Swapping side chains on a minibinder for an archaeal DUF5615 protein

Our target is a DUF5615 domain-containing protein from Archaea, or possibly one domain of it: MKFIADENVPLKAIEKLREDMDIKSVIEIKKGMRDLEIVKISSEEKAVIITFDKDFGRLATVSKVKPFGVILLRIQPKSIEYIYKYIKWLIKMNINFNGKLIIARENNIREIKIK

Our starting minibinder is: QDEEELERFWEAFADMFQLARRLAEERGADIVDFDFTQDADGNFIFKAELRNPDGRRPPSVRFTVTAKDREEFREKLEAQ

Predicted starting complex, target first:
């Protein structure tokens, strides 16, 4: 399973996550990548988007090109370690991310079909 | 503290989601949407839609289970 993280996910957390998953940050691909470009990469490469940006929830439903999947983090970004631990835990749950919007909070996990 | 509460939430989700997936598999159905929440009283609320195979009626079934722990959840889930 491939993952692509938006620039609002700390690169140092992404670096730690690479031991457990196939993940890249958009910063490592191209500076200033626009949201629709990220959606297009997600669709073409079958990569699940990880982001703090609520706009990706909207883009998942209204975009002409649909993302492969979206994880919208609605947690407090307390530290790099906290973000790393949360994402690592979420990935271990073996959720089917294909065609799904996952809205992840400290006391709530919600899955919505986008395809 | 907060980290311990989060870990308990994670453990509950892992257990309850696994049980719900097992139920869906036993019925030949898929979980297509879900919502898992812990309320202010510490209860866990799991809402889900199970999609039945093509041609079976109803095409999907929704359920809600509220439970304080894994055992209560399993009992209520099996009664669905």

Every structure and binding effect we discuss is computed, and none is measured.

1. Here's what leucine in place of the binder's Phe34 does: it raises predicted affinity. This strand position keeps its backbone hydrogen bond and packing with target Glu111, but leaves Ile109, and binder Val32 loses its bond to Lys100. Those losses don't explain a gain. Leu34 stays, and this variant becomes the incumbent, our best so far.

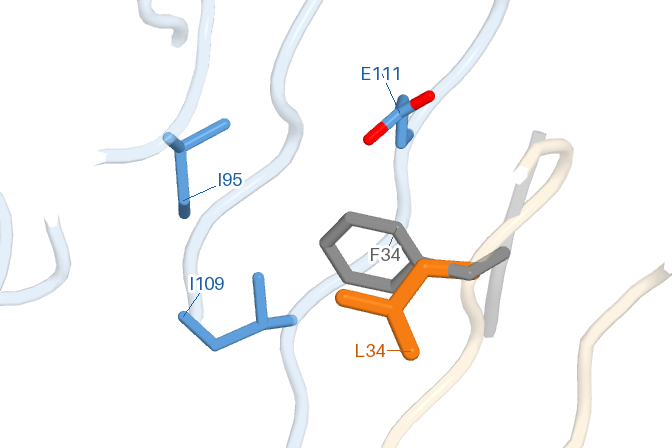
Leucine replaces Phe34 near Ile95, Ile109 and Glu111, with the old side chain gray, the new one orange and target residues blue. In every panel, a dashed line is a polar contact in that particular model; a bond that most other predictions lack is treated as absent in the text.

2. Given valine in place of Phe13 and leucine in place of Asp35, we would expect diminished binding. On the binder's first helix, Phe13 covers the target's hydrophobic Met93, Ile95 and Ile109, and the shorter valine misses Ile95. Leu35 trades a hydrogen bond to target Asn108 for packing against it and Arg110. Either loss could matter, and we keep neither swap.

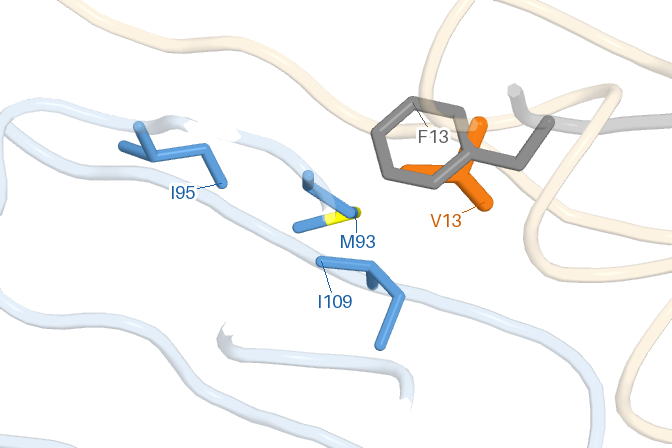
Valine replaces Phe13 beside the target's Met93, Ile95 and Ile109.

3. All told, the variant with lysine in place of Leu34 is predicted to bind far more weakly. Lysine gains a salt bridge to target Glu111, but also sits near the positive Lys100. Repulsion, or the loss of a hydrophobic side chain, may outweigh the new pairing. Leucine stays.

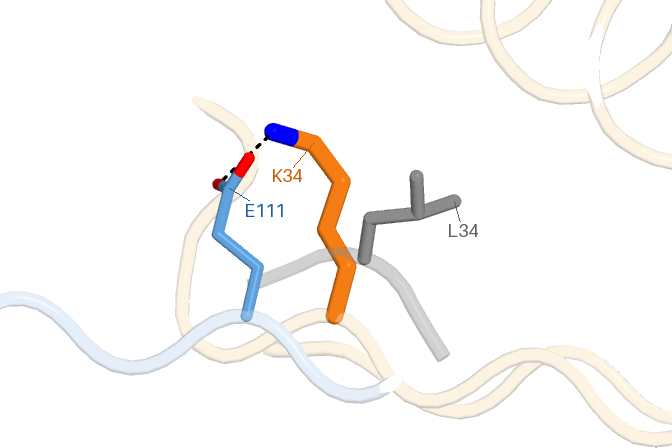
Lysine replaces Leu34 next to the target's Glu111.

4. With tryptophan in place of Phe17 and tyrosine in place of Leu34, predicted affinity decreases sharply. Trp17 packs on target Met93 and Ile95, while Tyr34 reaches Ile109 and hydrogen-bonds to Glu111. But the binder shifts, and its Phe9 leaves Asn108 and Ile109. Together the larger rings may be too bulky, and both are dropped.

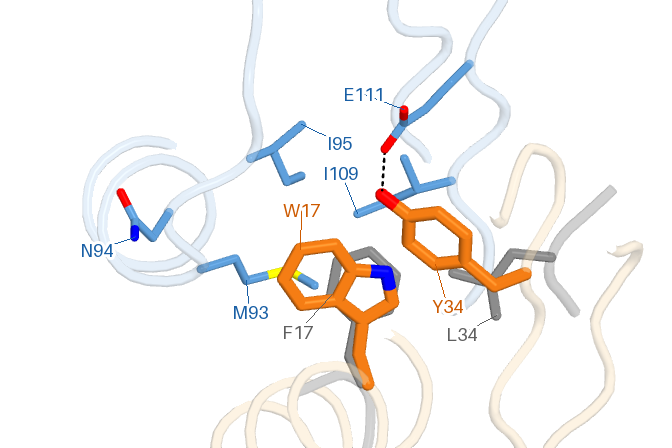
Tyr34 and Trp17 appear near the target's Met93, Ile95, Ile109 and Glu111, with the old binder laid onto the new pose.

5. Next come lysine in place of Ala14 and alanine in place of Gln38: a predicted improvement on the incumbent. Lys14 packs on target Met93, as alanine did, and Ala38 adds to its backbone bonding with Asn107. Binder Trp10 gains contacts with Tyr82, Lys85 and Trp89, although Leu6 and Phe9 lose some packing. We cannot divide the credit, and both swaps go forward.

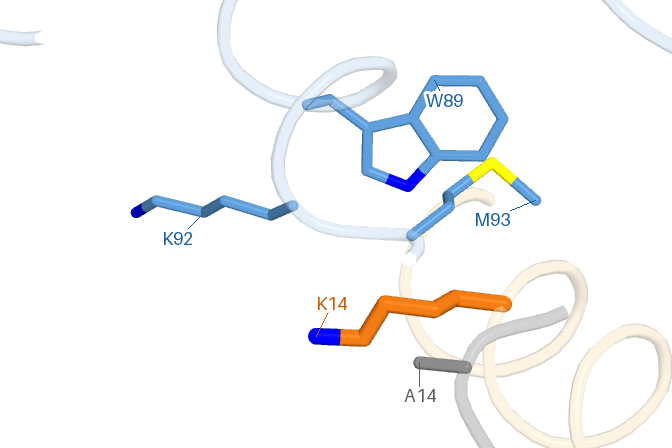
Lysine replaces Ala14 near the target's Trp89, Lys92 and Met93.

6. The variant with tyrosine in place of Phe9 and leucine in place of Phe17 loses a great deal of predicted affinity. Tyr9 still rests on target Asn107, whereas Leu17 keeps Met93 but gives up Ile95 and Ile109. The lost packing may hurt, but so may an added hydroxyl at position 9. The incumbent stands.

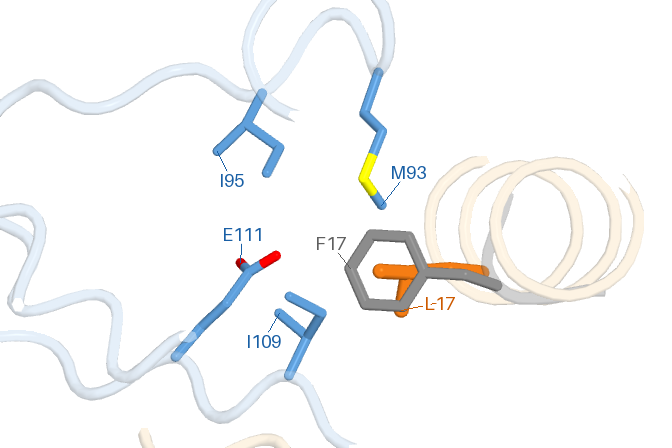
Leucine replaces Phe17 near the target's Met93, Ile95, Ile109 and Glu111.

7. Here's what arginine in place of Leu6 and asparagine in place of Phe17 do: they raise predicted affinity. Leu6 only grazed target Tyr82, but the long, polar arginine hydrogen-bonds to Asn107 and the backbone of Glu106. Binder Phe9 regains Asn108 and Ile109, and Glu7 settles on Trp89. Asn17 hardly meets Met93 and Ile95, so close packing there looks dispensable, which casts suspicion on Tyr9 in the previous variant. Both swaps join the incumbent, with neither tested alone.

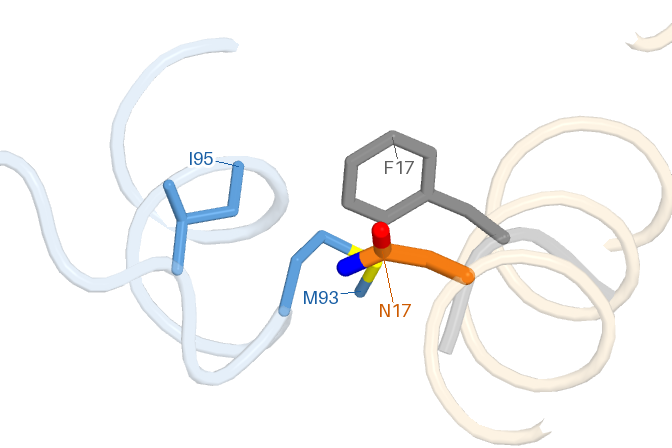
Asparagine replaces Phe17 near the target's Met93 and Ile95, with the old binder laid onto the new pose.

8. Given aspartate in place of Glu7 and leucine in place of Phe36, we would expect greatly diminished binding. The shorter Asp7 all but loses target Trp89. Leu36 preserves the backbone bonds to Asn108 and Ile109, but binder Arg6 loses its hydrogen bonds to the target's loop. Either swap could be responsible, and neither stays.

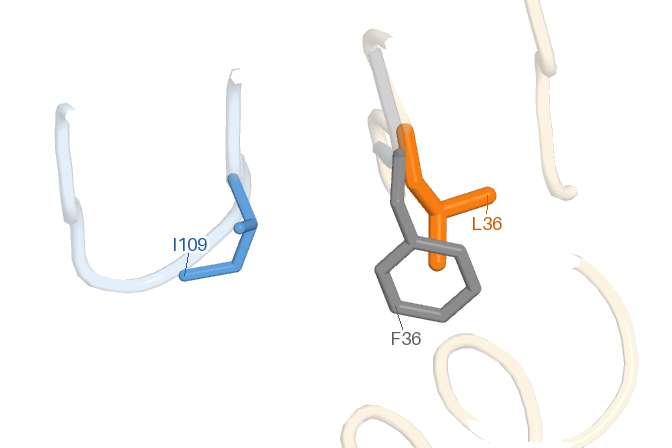
Leucine replaces Phe36 beside the target's Ile109.

9. All told, the variant with tryptophan in place of Leu34 and methionine in place of Phe36 binds far more weakly in the prediction. Trp34 packs on target Ile95, Ile109 and Glu111, and Met36 keeps the backbone bonds. Yet binder Arg6 lets go of the loop, and Glu7 leaves Trp89. Local gains seem to come at the helix's expense, so we discard both.

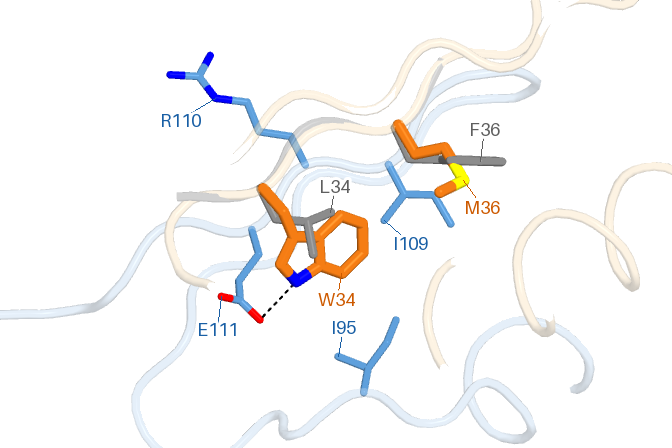
Trp34 and Met36 are shown with the target's Ile95, Ile109, Arg110 and Glu111.

10. With glutamate in place of Val32 and tryptophan in place of Phe36, predicted affinity falls steeply. Glu32 trades packing on target Lys113 for salt bridges to Lys113 and Lys115, and Trp36 keeps the backbone bonds. Again Arg6 loses its hold, and Phe9 leaves Asn108. The recurring change at position 36 is a suspect, though not isolated here. The incumbent remains.

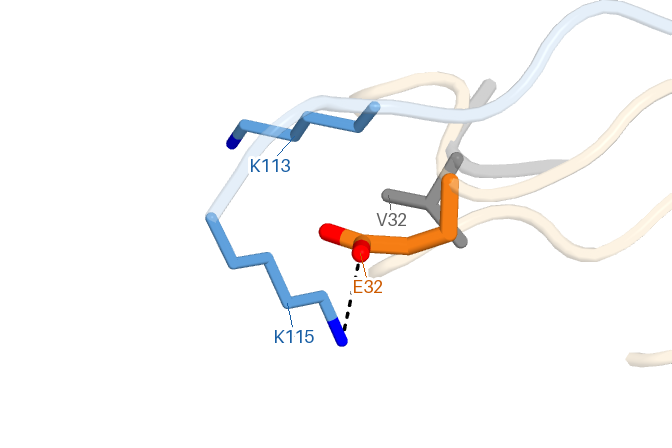
Glutamate replaces Val32 near the target's Lys113 and Lys115.

11. Now histidine in place of Phe9: a large predicted regression from the incumbent. Phenylalanine lies against target Asn107, Asn108 and Ile109; with histidine, the binder cannot be placed reliably, so we have no new contacts to read. This spot probably wants a nonpolar ring, which would also fit the tyrosine result. We keep Phe9.

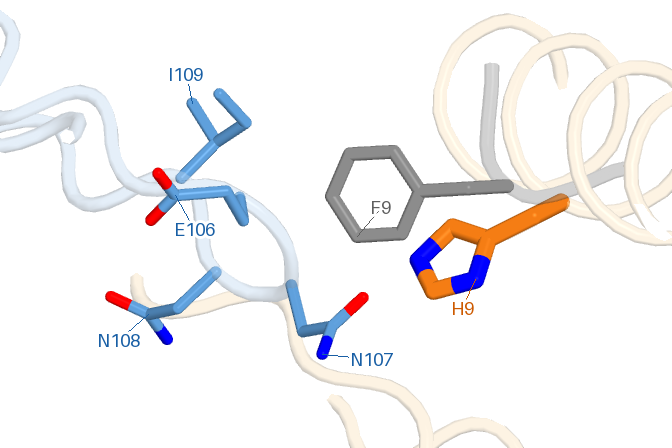
Histidine replaces Phe9, shown with the target's Glu106, Asn107, Asn108 and Ile109.

12. The variant with leucine in place of Arg21 and isoleucine in place of Leu34 loses predicted affinity. Arg21 forms a salt bridge with target Glu111, despite the nearby Lys100, while Leu21 makes no lasting contact. Ile34 keeps the backbone bond to Glu111 and packs against it. The missing salt bridge or isoleucine's different branching could be the cost. Both are dropped.

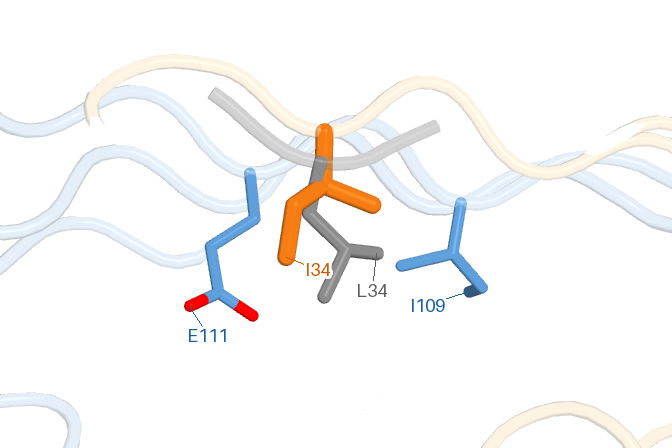
Isoleucine replaces Leu34 beside the target's Ile109 and Glu111.

13. Here's what leucine in place of Phe36 does by itself: it lowers predicted affinity drastically. The backbone bonds to target Asn108 and Ile109 survive, but Arg6 and Glu7 lose their contacts. So this swap suffices for a large loss, even without Asp7. Since leucine, methionine and tryptophan all accompany disturbances in the helix, phenylalanine's particular shape may help position that helix. Phe36 stays.

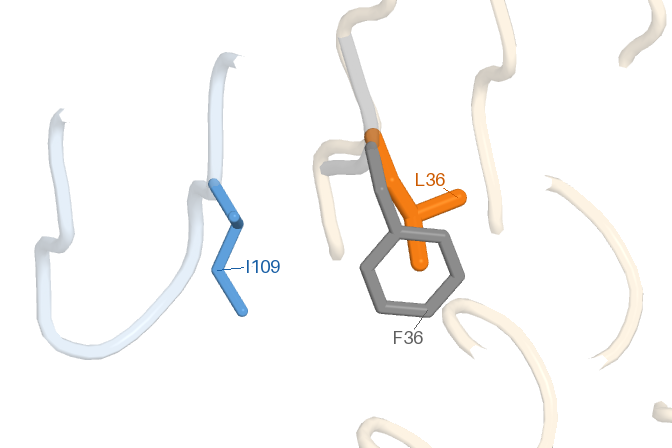
Leucine replaces Phe36, with the target's Ile109 alongside.

14. Given lysine in place of Arg21 and valine in place of Leu34, we would expect diminished binding. Lys21 preserves the salt bridge to target Glu111, and Val34 the backbone bond. However, Arg6 moves from the loop onto Tyr86 and Trp89, and binder Phe13 leaves Met93. Even conservative swaps can apparently reseat the helix. We keep neither.

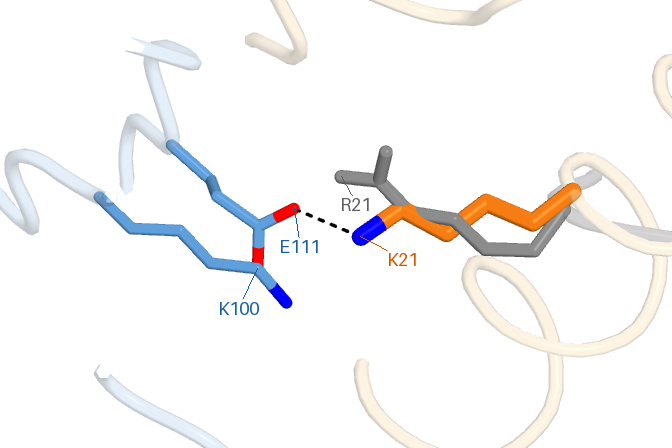
Lysine replaces Arg21 near the target's Lys100 and Glu111, with the old binder laid onto the new pose.

15. All told, the variant with phenylalanine in place of Trp10 and arginine in place of Lys14 is predicted to bind about as well as the incumbent. Phe10 covers the same hydrophobic patch of target Tyr86, Trp89, Leu90, Met93 and Ile109, and Arg14 still packs on Met93. Arg6 loses its bond to Asn107 at no evident cost. With no clear gain, the incumbent stays.

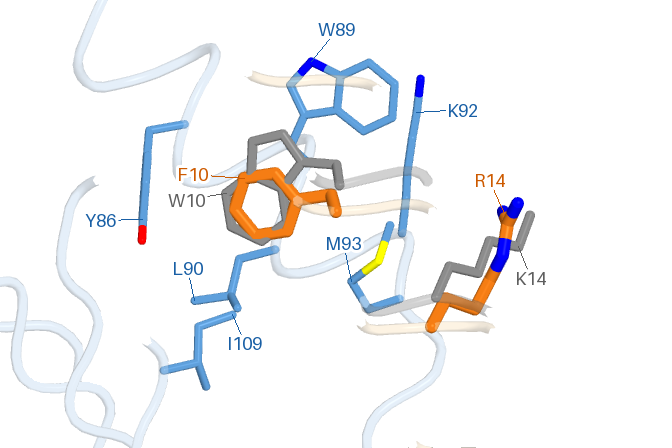
Phe10 and Arg14 are shown with the target's Tyr86, Trp89, Leu90, Lys92, Met93 and Ile109.

16. With histidine in place of Gln1 and leucine in place of Phe36, predicted affinity decreases severely. Neither terminal residue holds a steady contact with the target. Leu36 keeps its backbone bonds, while Arg6 loses Asn107 and Glu7 loses Trp89. Leucine alone already caused a large loss, so it is the likely cause, and both swaps are dropped.

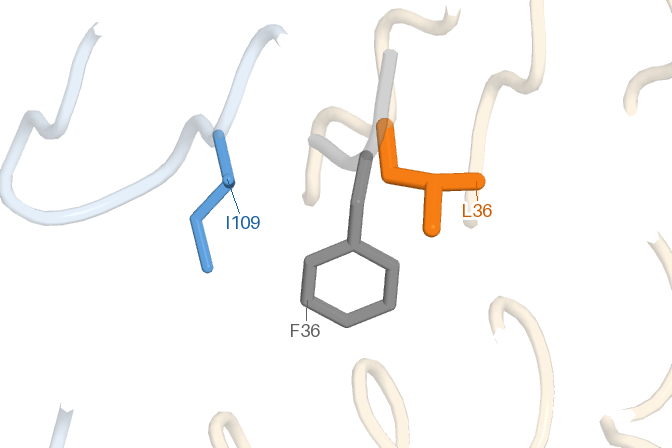
Leucine replaces Phe36 next to the target's Ile109.

Our best design is therefore variant 7, carrying Arg6, Lys14, Asn17, Leu34 and Ala38. Its interface is modelled with confidence, and it is predicted to bind far better than the start: QDEEERERFWEAFKDMNQLARRLAEERGADIVDLDFTADADGNFIFKAELRNPDGRRPPSVRFTVTAKDREEFREKLEAQ

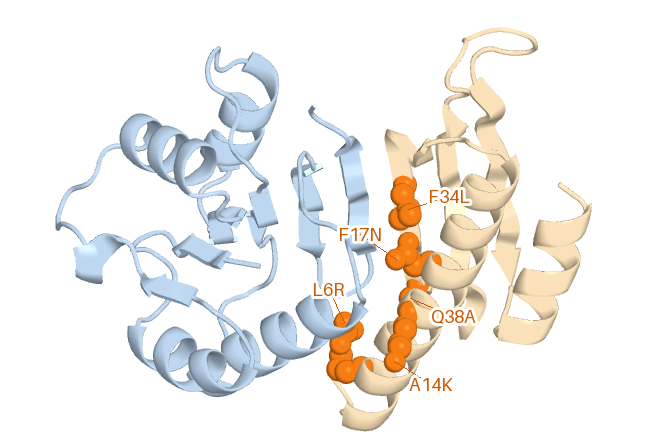
The final complex shows the target in pale blue and the binder in pale orange, with side chains that differ from the start as orange spheres.

So what does this target want? The predictions favor a binder strand whose backbone, at positions 32, 34, 36 and 38, pairs with the target from Lys113 to Asn107. Along it, they favor leucine at 34 and phenylalanine at 36. Asp35 and Thr37 supply hydrogen bonds to target Asn108, while Asp30 and Asp33 complement Lys113 and Arg110.

On the binder's helix, they favor phenylalanine at 9 against the target's Asn107 to Ile109, and aromatic rings at 10 and 13 over the hydrophobic surface around Met93. Tryptophan and phenylalanine both appear to serve at 10, as do lysine and arginine at 14, and position 17 can be small and polar. Arginine suits the target's loop from position 6 and Glu111 from position 21, though that evidence comes from paired swaps.

The predictions argue most directly against histidine at 9, lysine at 34 and leucine at 36, and less directly against large rings at 34. They also warn against judging a swap by its own new contacts, since added packing and salt bridges repeatedly appear in variants that are worse overall.